A leucine on a short helix, set between an aspartate and a tyrosine, is the landmark of this site: a greasy side chain in a largely acidic neighborhood. The target is a glycosyltransferase family 2 protein from Enterobacteriaceae, possibly just one domain of it, and the binder is an antibody Fv.

Target: MKEDVYLSIIIPVYNVIDHLDKCVDSITLQNNELVEAIFVNDGSTDGSDLYLESRCSGKDNIKVINK

Starting Fv: VH: QVQLVQSGAEVKKPGASVKVSCKASGYTFTNEFMHWVRQAPGQGLEWMGTIVTGSGYLNYAQKFQGRVSMTRDTSTSTVYMELSSLRYEDTAVYYCARIDIVYNPSSKKLTFGSEAYWGQGTLVTVSS VL: QSVLTQPASVSGSPGQSITISCTGTSSDVGYYGYVSWYQQHPGKAPKLMIYEDSKRPSGVSSRFSGSKSGNTASLTISGLQAEDEADYYCFSLGEGSTVVFGGGTKLTVL

Predicted starting complex, target first:
């Protein structure tokens, strides 16, 4: 059950499109259901917002919040 | 078979609002990129904004900021575009389109995907 | 500010090849993504002809090809046919996660 998440990692995002691929890969490759990642996009204008919507939609342990 | 079916033509007076619907069929809403694009008579295509159906992400073209509102109802697989304070120059055909934005890891660039689905268009006429 | 510039019109005879250009500023064409091309016949919704600069969707004739160099994308139509007469738009992502259409090019087949 997903209610057993032990650690939530909060990841602030602002104009970091060039670095998001490594960050998301590191989370998805760990395959750790006890850890969730929450990306908080703070009004990016470089496509970071679209990247997160495209890559992270539908993933159980990854959430995206757009401020 | 993916289809986008829009609401019918509308005639409005200046200062009024219009709300156009776009109902999807042939798939279940998950997290699609839905765009609204308009075309004035004899003119080119003009992007108005994008909504992502799952998350509710919104990005409006600056020209329409403050006058446009895009919403979705996932229970009916429908997206909506509302344009307020209508002017004569808002006379146009309004399209909804599903065109997903994808990340290409080889190029490290965002792009539009290989599929595009367009509604039939909704003519909105603004006249006194 | 993202802008894609296309010639207003181009023309050609049946059987010829023609090229439609799409030129951006240093921040437009290919800025955060690739260029796509749409064909639109009168009274119809646009149809995707080229995506990711040069790829054809299923069902699109190999007479249509796309390329991009620097800030200029090109759509080439070989073996021009009467039904190719339409408006053509280039289309890309722009600055600020915007969507940008070119101004459109009317192709006339003489």
């Amino acid at each position: 059950m997903k209610e057993d998440v032990y650690l939530s990692i909060i990841i602030p995002v602002y104009n970091v499109i060039d670095h998001l691929d490594k960050c998301v890969d590191s989370i998805t490759l760990q395959n750790n259901e006890l850890v969730e990642a929450i990306f908080v996009n703070d009004g990016s204008t470089d496509g970071s917002d679209l990247y997160l919507e495209s890559r992270c939609s539908g993933k159980d342990n990854i959430k995206v919040i757009n401020k | 078979q993916v289809q986008l079916v829009q609401s019918g033509a509308e005639v409005k007076k200046p200062g009024a609002s219009v709300k156009v619907s776009c109902k999807a069929s042939g798939y279940t809403f998950t997290n699609e990129f839905m765009h609204w694009v308009r075309q004035a008579p004899g003119q080119g295509l003009e992007w108005m904004g994008t909504i992502v159906t799952g998350s509710g992400y919104l990005n409006y073209a600056q020209k329409f900021q403050g006058r446009v509102s895009m919403t979705r109802d996932t229970s009916t697989s429908t997206v909506y575009m509302e344009l307020s304070s209508l002017r004569y120059e808002d006379t146009a055909v309004y399209y909804c389109a599903r065109i997903d934005i994808v990340y290409n890891p080889s190029s490290k660039k965002l792009t539009f995907g290989s599929e595009a689905y367009w509604g039939q268009g909704t003519l909105v006429t603004v006249s006194s | 500010q993202s802008v894609l510039t296309q010639p207003a019109s181009v023309s050609g005879s049946p059987g010829q090849s023609i090229t439609i250009s799409c030129t951006g500023t240093s921040s437009d064409v290919g800025y955060y993504g690739y260029v796509s091309w749409y064909q639109q016949h009168p009274g119809k919704a646009p149809k995707l002809m080229i995506y990711e600069d040069s790829k054809r969707p299923s069902g699109v004739s190999s007479r249509f090809s796309g390329s991009k160099s620097g800030n200029t994308a090109s759509l080439t139509i070989s073996g021009l046919q009467a039904e190719d007469e339409a408006d053509y738009y280039c289309f890309s992502l722009g600055e600020g996660s915007t969507v940008v259409f070119g101004g459109g090019t009317k192709l006339t087949v003489l």

All structures and outcomes here are computed, with each mutation's effect inferred from a modelled complex and never measured. H: and L: mark the heavy and light chains, numbered sequentially, and residues without a prefix belong to the target.

That leucine is L50, and its helix also presents D49, Y51, E53, S54 and R55. Loops on either side carry T45, D46, G47 and S57, while another helix supplies I17, D18 and D21. Each mutant is built on and compared with the working design, meaning the best so far, initially the starting Fv.

## Mutant 1: H:L110S + L:L93N

With H:L110S + L:L93N, predicted affinity falls sharply. In the working design, H:L110 in CDR-H3 lies against G47, L50 and Y51, and L:L93 in CDR-L3 meets L50 as well. The mutant has no reliable pose to inspect. Both replacements are polar, so a loss of hydrophobic cover around L50 is a plausible cause, though their shares cannot be separated. Both leucines stay.

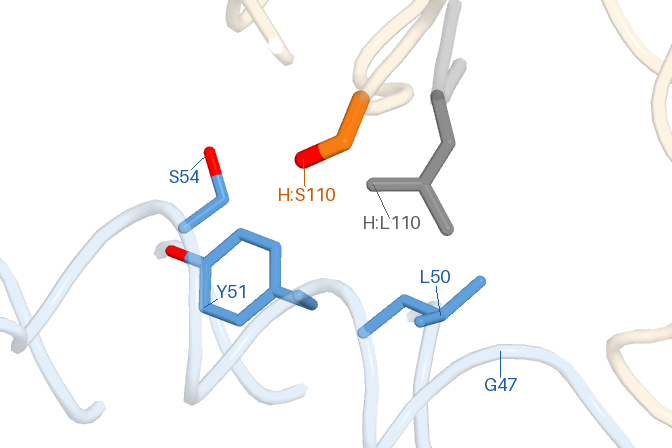
H:L110S, laid onto the earlier design's pose near G47, L50, Y51 and S54, with the old side chain gray, the new one orange and the target blue. Throughout, dashed lines are the polar contacts of just the one model drawn; the text counts only contacts that most of the models share.

## Mutant 2: H:Y57R + L:Y32N

H:Y57R + L:Y32N is predicted to be severely damaging. H:Y57 in CDR-H2 hydrogen-bonds to D49 and rests against D49, L50 and E53, while L:Y32 in CDR-L1 touches D46. Arginine might seem a natural partner for these acids, but it is flexible and lacks tyrosine's broad ring. The model cannot place this mutant with any certainty, and either lost ring could be responsible. The working design is unchanged.

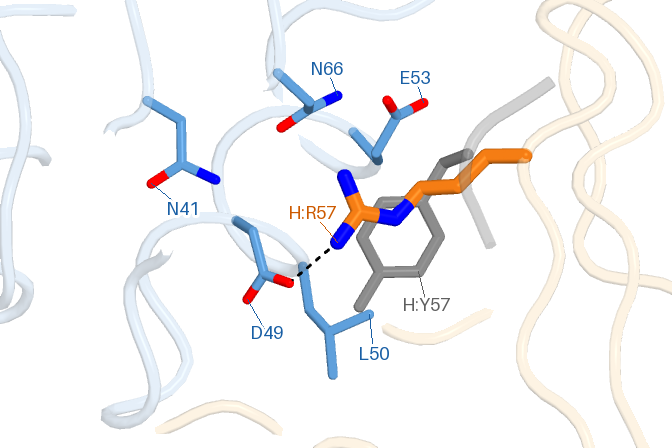
H:Y57R shown with target residues D49, L50, E53 and N66.

## Mutant 3: L:Y32F + L:G96N

Predicted affinity is higher with L:Y32F + L:G96N. Without its hydroxyl, the ring at L:32 trades D46 for I17, a nonpolar partner that suits phenylalanine. In CDR-L3, L:N96 keeps the backbone-to-backbone hydrogen bond that glycine made with T45 and also nestles against that residue.

Elsewhere, H:L110 reaches I17 and L:Y31 picks up D46, while L:L93 loses L50. The benefit could come from either mutation or from this rearrangement. The pair goes into the working design.

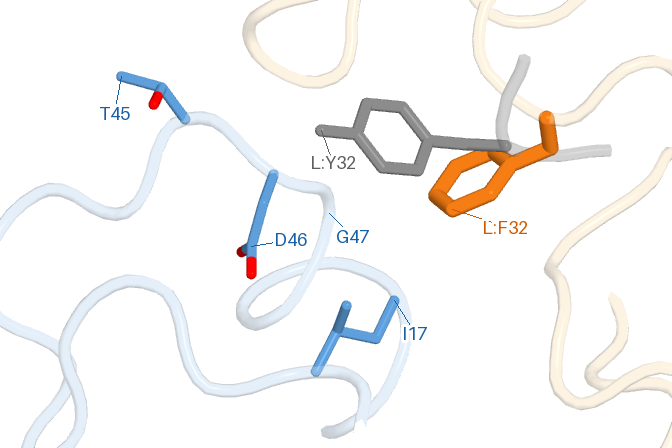
L:Y32F shown with target residues I17, T45, D46 and G47.

## Mutant 4: H:Y57G + H:L110I

By the model, H:Y57G + H:L110I is far less likely to bind. Glycine removes the whole side chain that bonds to D49 and touches L50, E53 and, in the current pose, N66. Isoleucine keeps H:110 hydrophobic but branches closer to the backbone, which could alter its fit against I17, G47, L50 and Y51. No dependable complex emerges, and isoleucine cannot be judged apart from the more drastic glycine. Neither is kept.

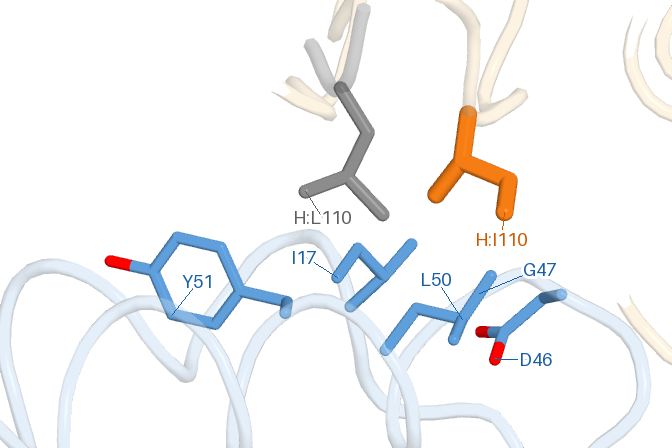
H:L110I shown with target residues I17, G47, L50 and Y51.

## Mutant 5: H:Y103S + L:N96L

H:Y103S + L:N96L is expected to reduce affinity greatly. H:Y103 in CDR-H3 leans on D21 and Y51, a span that serine is probably too short to cover. Leucine at L:96 could in principle keep the backbone bond to T45, but it puts a nonpolar group beside a polar loop. Both explanations are tentative because the mutant's placement is unresolved. The working design stands.

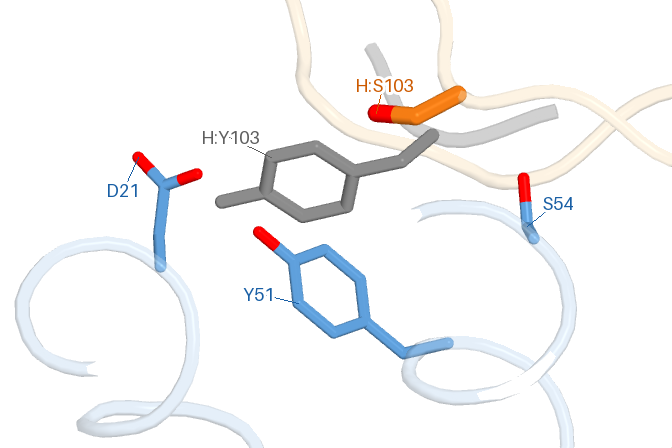
H:Y103S shown with target residues D21, Y51 and S54.

## Mutant 6: H:F33W + H:Y103I

Predicted affinity rises with H:F33W + H:Y103I. In CDR-H1, the larger indole of H:W33 retains phenylalanine's contacts with E53 and S54 and extends to L50. H:I103 gives up D21, keeps Y51 and adds S54 and R55, so this position can work without an aromatic ring.

L:L93 also regains L50, while H:Y57 loses N66 and H:L110 loses I17. Fuller coverage of the L50 helix may explain the gain, although neither mutation can claim it alone. Both are carried forward.

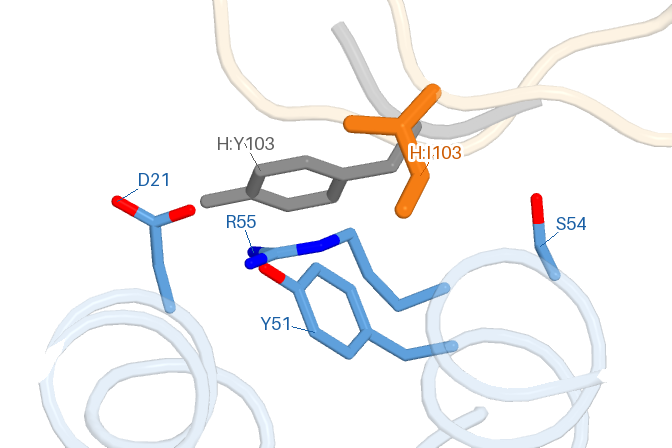
H:Y103I shown with target residues D21, Y51, S54 and R55.

## Mutant 7: H:I101H + L:S97L

For H:I101H + L:S97L, predicted affinity is much lower. H:I101 in CDR-H3 presses against L50 while its backbone bonds to S54. L:S97 in CDR-L3 also touches L50 and hydrogen-bonds to D49. Histidine brings polarity to a hydrophobic contact, and leucine brings bulk with no hydroxyl to offer the aspartate. Either mismatch might explain why the model finds no convincing arrangement. Both are dropped.

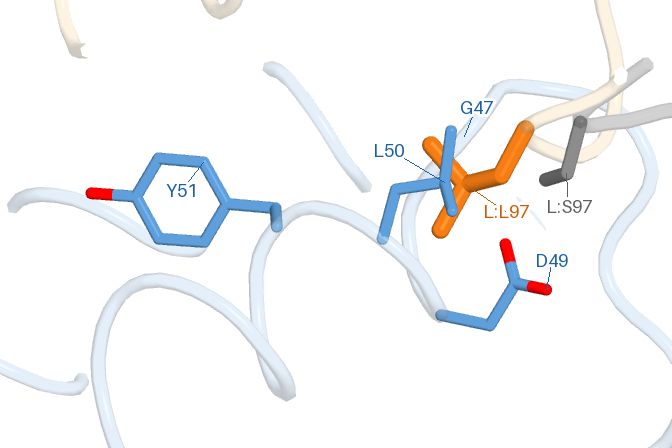
L:S97L, laid onto the earlier design's pose near G47, D49, L50 and Y51.

## Mutant 8: H:V52Q + H:S55H

H:V52Q + H:S55H is less likely to bind, according to the model. Both positions are in CDR-H2. H:V52 sits against E53, and glutamine exchanges that contact for a hydrogen bond to S57. Histidine at H:55 preserves serine's hydrogen bond to E53. The contacts give no clear reason for the decline, though the larger side chains may fit less comfortably. Valine and serine remain.

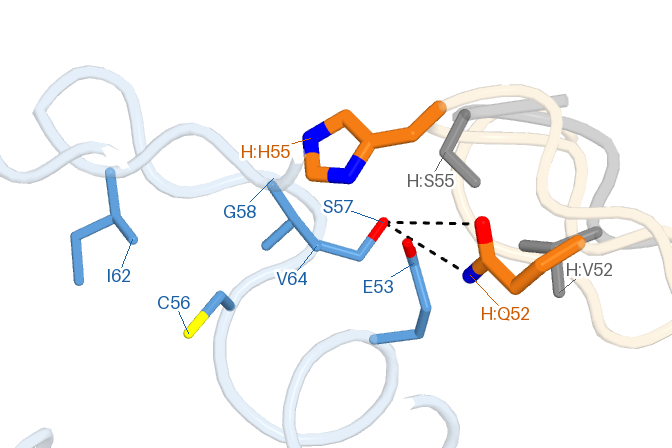
H:V52Q + H:S55H shown with target residues E53, C56, S57 and G58.

## Mutant 9: H:N31Q + L:Y31T

A steep drop in predicted affinity follows H:N31Q + L:Y31T. H:N31 in CDR-H1 hydrogen-bonds to S57, and L:Y31 in CDR-L1 covers D46, so they hold the loops at opposite ends of the helix. Glutamine moves the amide one carbon farther out, and threonine has much less reach than tyrosine. The resulting pose is too uncertain to show which matters more, and the pair is discarded.

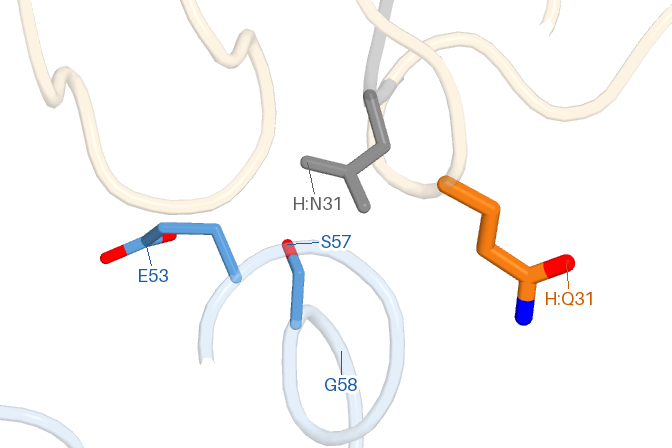
H:N31Q shown with target residues E53, S57 and G58.

## Mutant 10: H:V52R + L:N96Q

The model predicts H:V52R + L:N96Q to be damaging. H:R52 stays against E53 and bonds to its backbone, but forms no salt bridge. L:Q96 still touches T45 but loses the backbone hydrogen bond.

Around them, H:N31 gains a bond to the S57 backbone, and H:W33 swaps its packing against S54 for a hydrogen bond. H:Y57 shifts from L50 to N66, and H:I103 loses S54. The new polar contacts apparently fail to make up for the lost packing and T45 bond. The working design is retained.

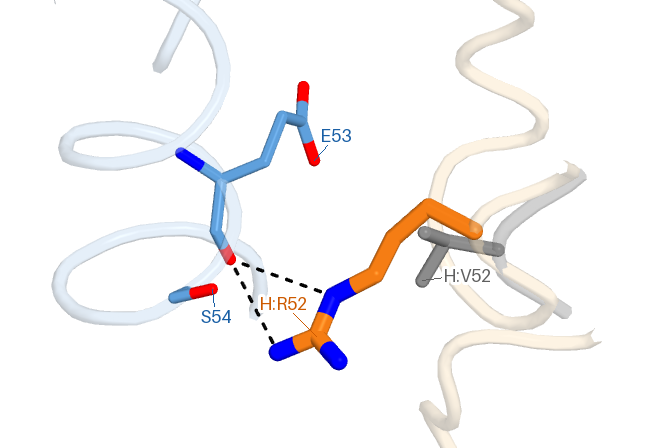
H:V52R shown with target residues E53 and S54.

## Mutant 11: H:V52F + L:Y31K

H:V52F + L:Y31K is expected to reduce affinity substantially. Phenylalanine adds a rigid ring where valine meets E53, and lysine replaces the ring over D46 with a flexible positive charge. There is no trustworthy structure in which to look for a salt bridge. Each larger residue tried at H:52 has fared worse, which suggests limited room, but each came with another mutation. Neither change is adopted.

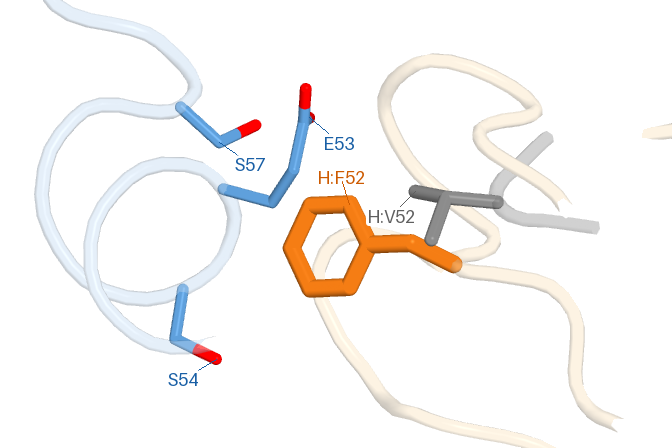
H:V52F shown with target residues E53, S54 and S57.

## Mutant 12: H:L110Y

On its own, H:L110Y makes predicted affinity far lower. Leucine fits against G47, L50 and Y51, whereas the tyrosine mutant yields no credible docking. The longer, hydroxyl-tipped ring may be too large for that space. Since this is a single mutation, the loss can be assigned to this position. Leucine stays.

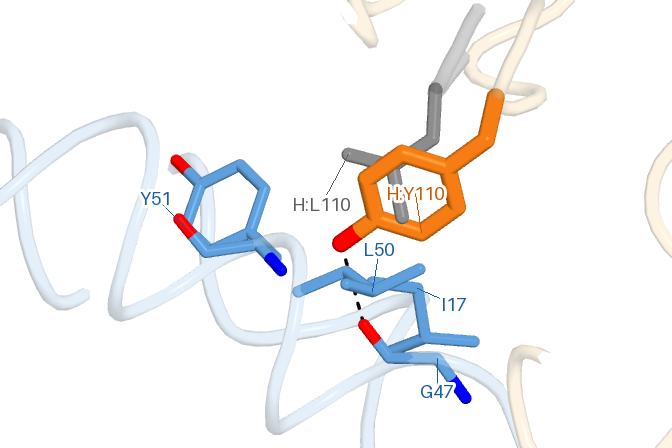
H:L110Y shown with target residues I17, G47, L50 and Y51.

## Mutant 13: H:Y57L

The single mutation H:Y57L is predicted to be highly damaging. Leucine could offer L50 a hydrophobic surface, but it can neither bond to D49 nor lay a flat ring across D49 and E53. The model no longer settles on a binding mode. Together with the arginine and glycine mutants, this suggests that the ring, its hydroxyl or both are needed. Tyrosine is kept.

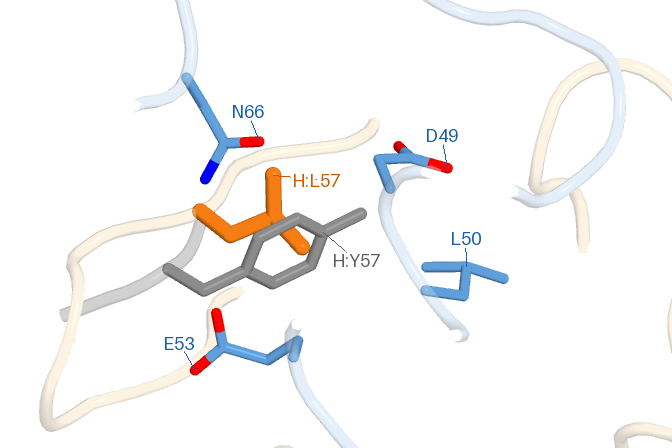
H:Y57L shown with target residues D49, L50, E53 and N66.

## Mutant 14: H:W33N

With H:W33N, the Fv is much less likely to bind in the model. Tryptophan spans L50, E53 and S54, and with asparagine the complex is poorly defined. Both phenylalanine and tryptophan support an interface, so a broad aromatic face seems more useful here than a small polar group. H:W33 remains.

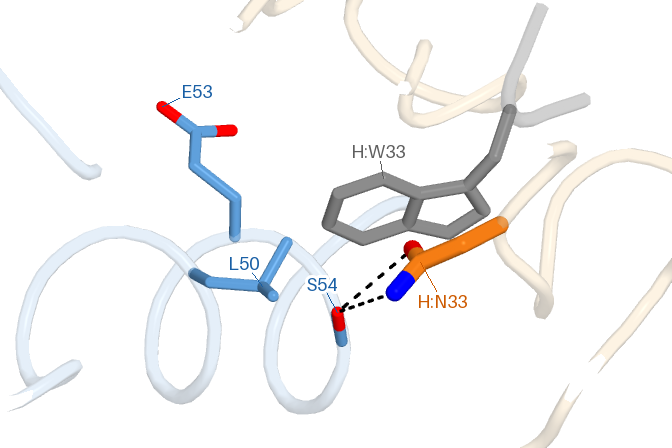
H:W33N shown with target residues L50, E53 and S54.

## Mutant 15: H:L110P

H:L110P is expected to enhance affinity. Proline keeps leucine's contact with L50, releases G47 and Y51, and reaches I17. Its CDR-H3 neighbors now engage too: H:K108 lies against D21, and H:K109 forms a salt bridge with D18. H:Y57 loses its contact with L50.

Proline restricts the backbone, so it may shape the loop in a way that presents the lysines to those acids while staying compact and nonpolar. This mutant becomes the working design.

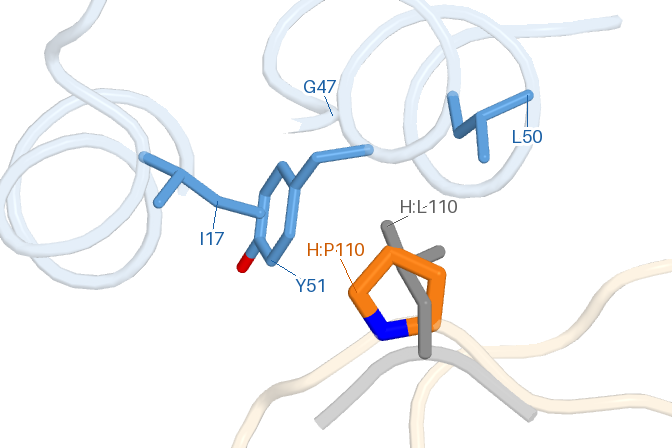
H:L110P shown with target residues I17, G47, L50 and Y51.

## The resulting design

The best design overall carries H:F33W + H:Y103I + H:L110P + L:Y32F + L:G96N. Its predicted affinity is much higher than that of the starting Fv, although the modelled interface is only moderately certain.

Final Fv: VH: QVQLVQSGAEVKKPGASVKVSCKASGYTFTNEWMHWVRQAPGQGLEWMGTIVTGSGYLNYAQKFQGRVSMTRDTSTSTVYMELSSLRYEDTAVYYCARIDIVINPSSKKPTFGSEAYWGQGTLVTVSS VL: QSVLTQPASVSGSPGQSITISCTGTSSDVGYFGYVSWYQQHPGKAPKLMIYEDSKRPSGVSSRFSGSKSGNTASLTISGLQAEDEADYYCFSLGENSTVVFGGGTKLTVL

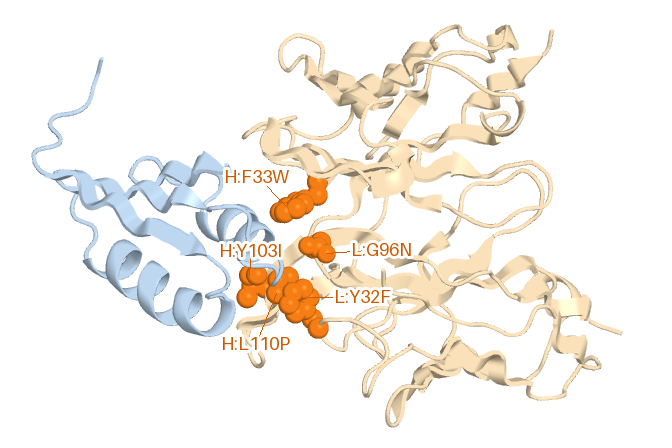
The whole final complex, with the target pale blue, the binder pale orange and the side chains that differ from the start as orange spheres.

## What this target wants

The predictions favor a mostly hydrophobic collar around L50, formed by H:W33, H:I101, H:P110 and L:L93. H:33 does well with a large aromatic, and H:110 with a compact nonpolar residue, proline above leucine. H:I103 extends the cover to Y51, S54 and R55, while L:F32 joins H:P110 at I17.

Around that core, they favor well-placed polar partners: H:Y57 and L:S97 for D49, H:S55 for E53, H:K109 for D18, and backbone bonds from H:I101 to S54 and L:N96 to T45. H:N31 and L:Y31 cover the flanking loops.

The clearest things to avoid are tyrosine at H:110, asparagine at H:33 and giving up the tyrosine at H:57. Paired mutations argue more tentatively against enlarging H:V52, making the L50 collar more polar, or swapping in arginine or lysine simply because an acid is nearby.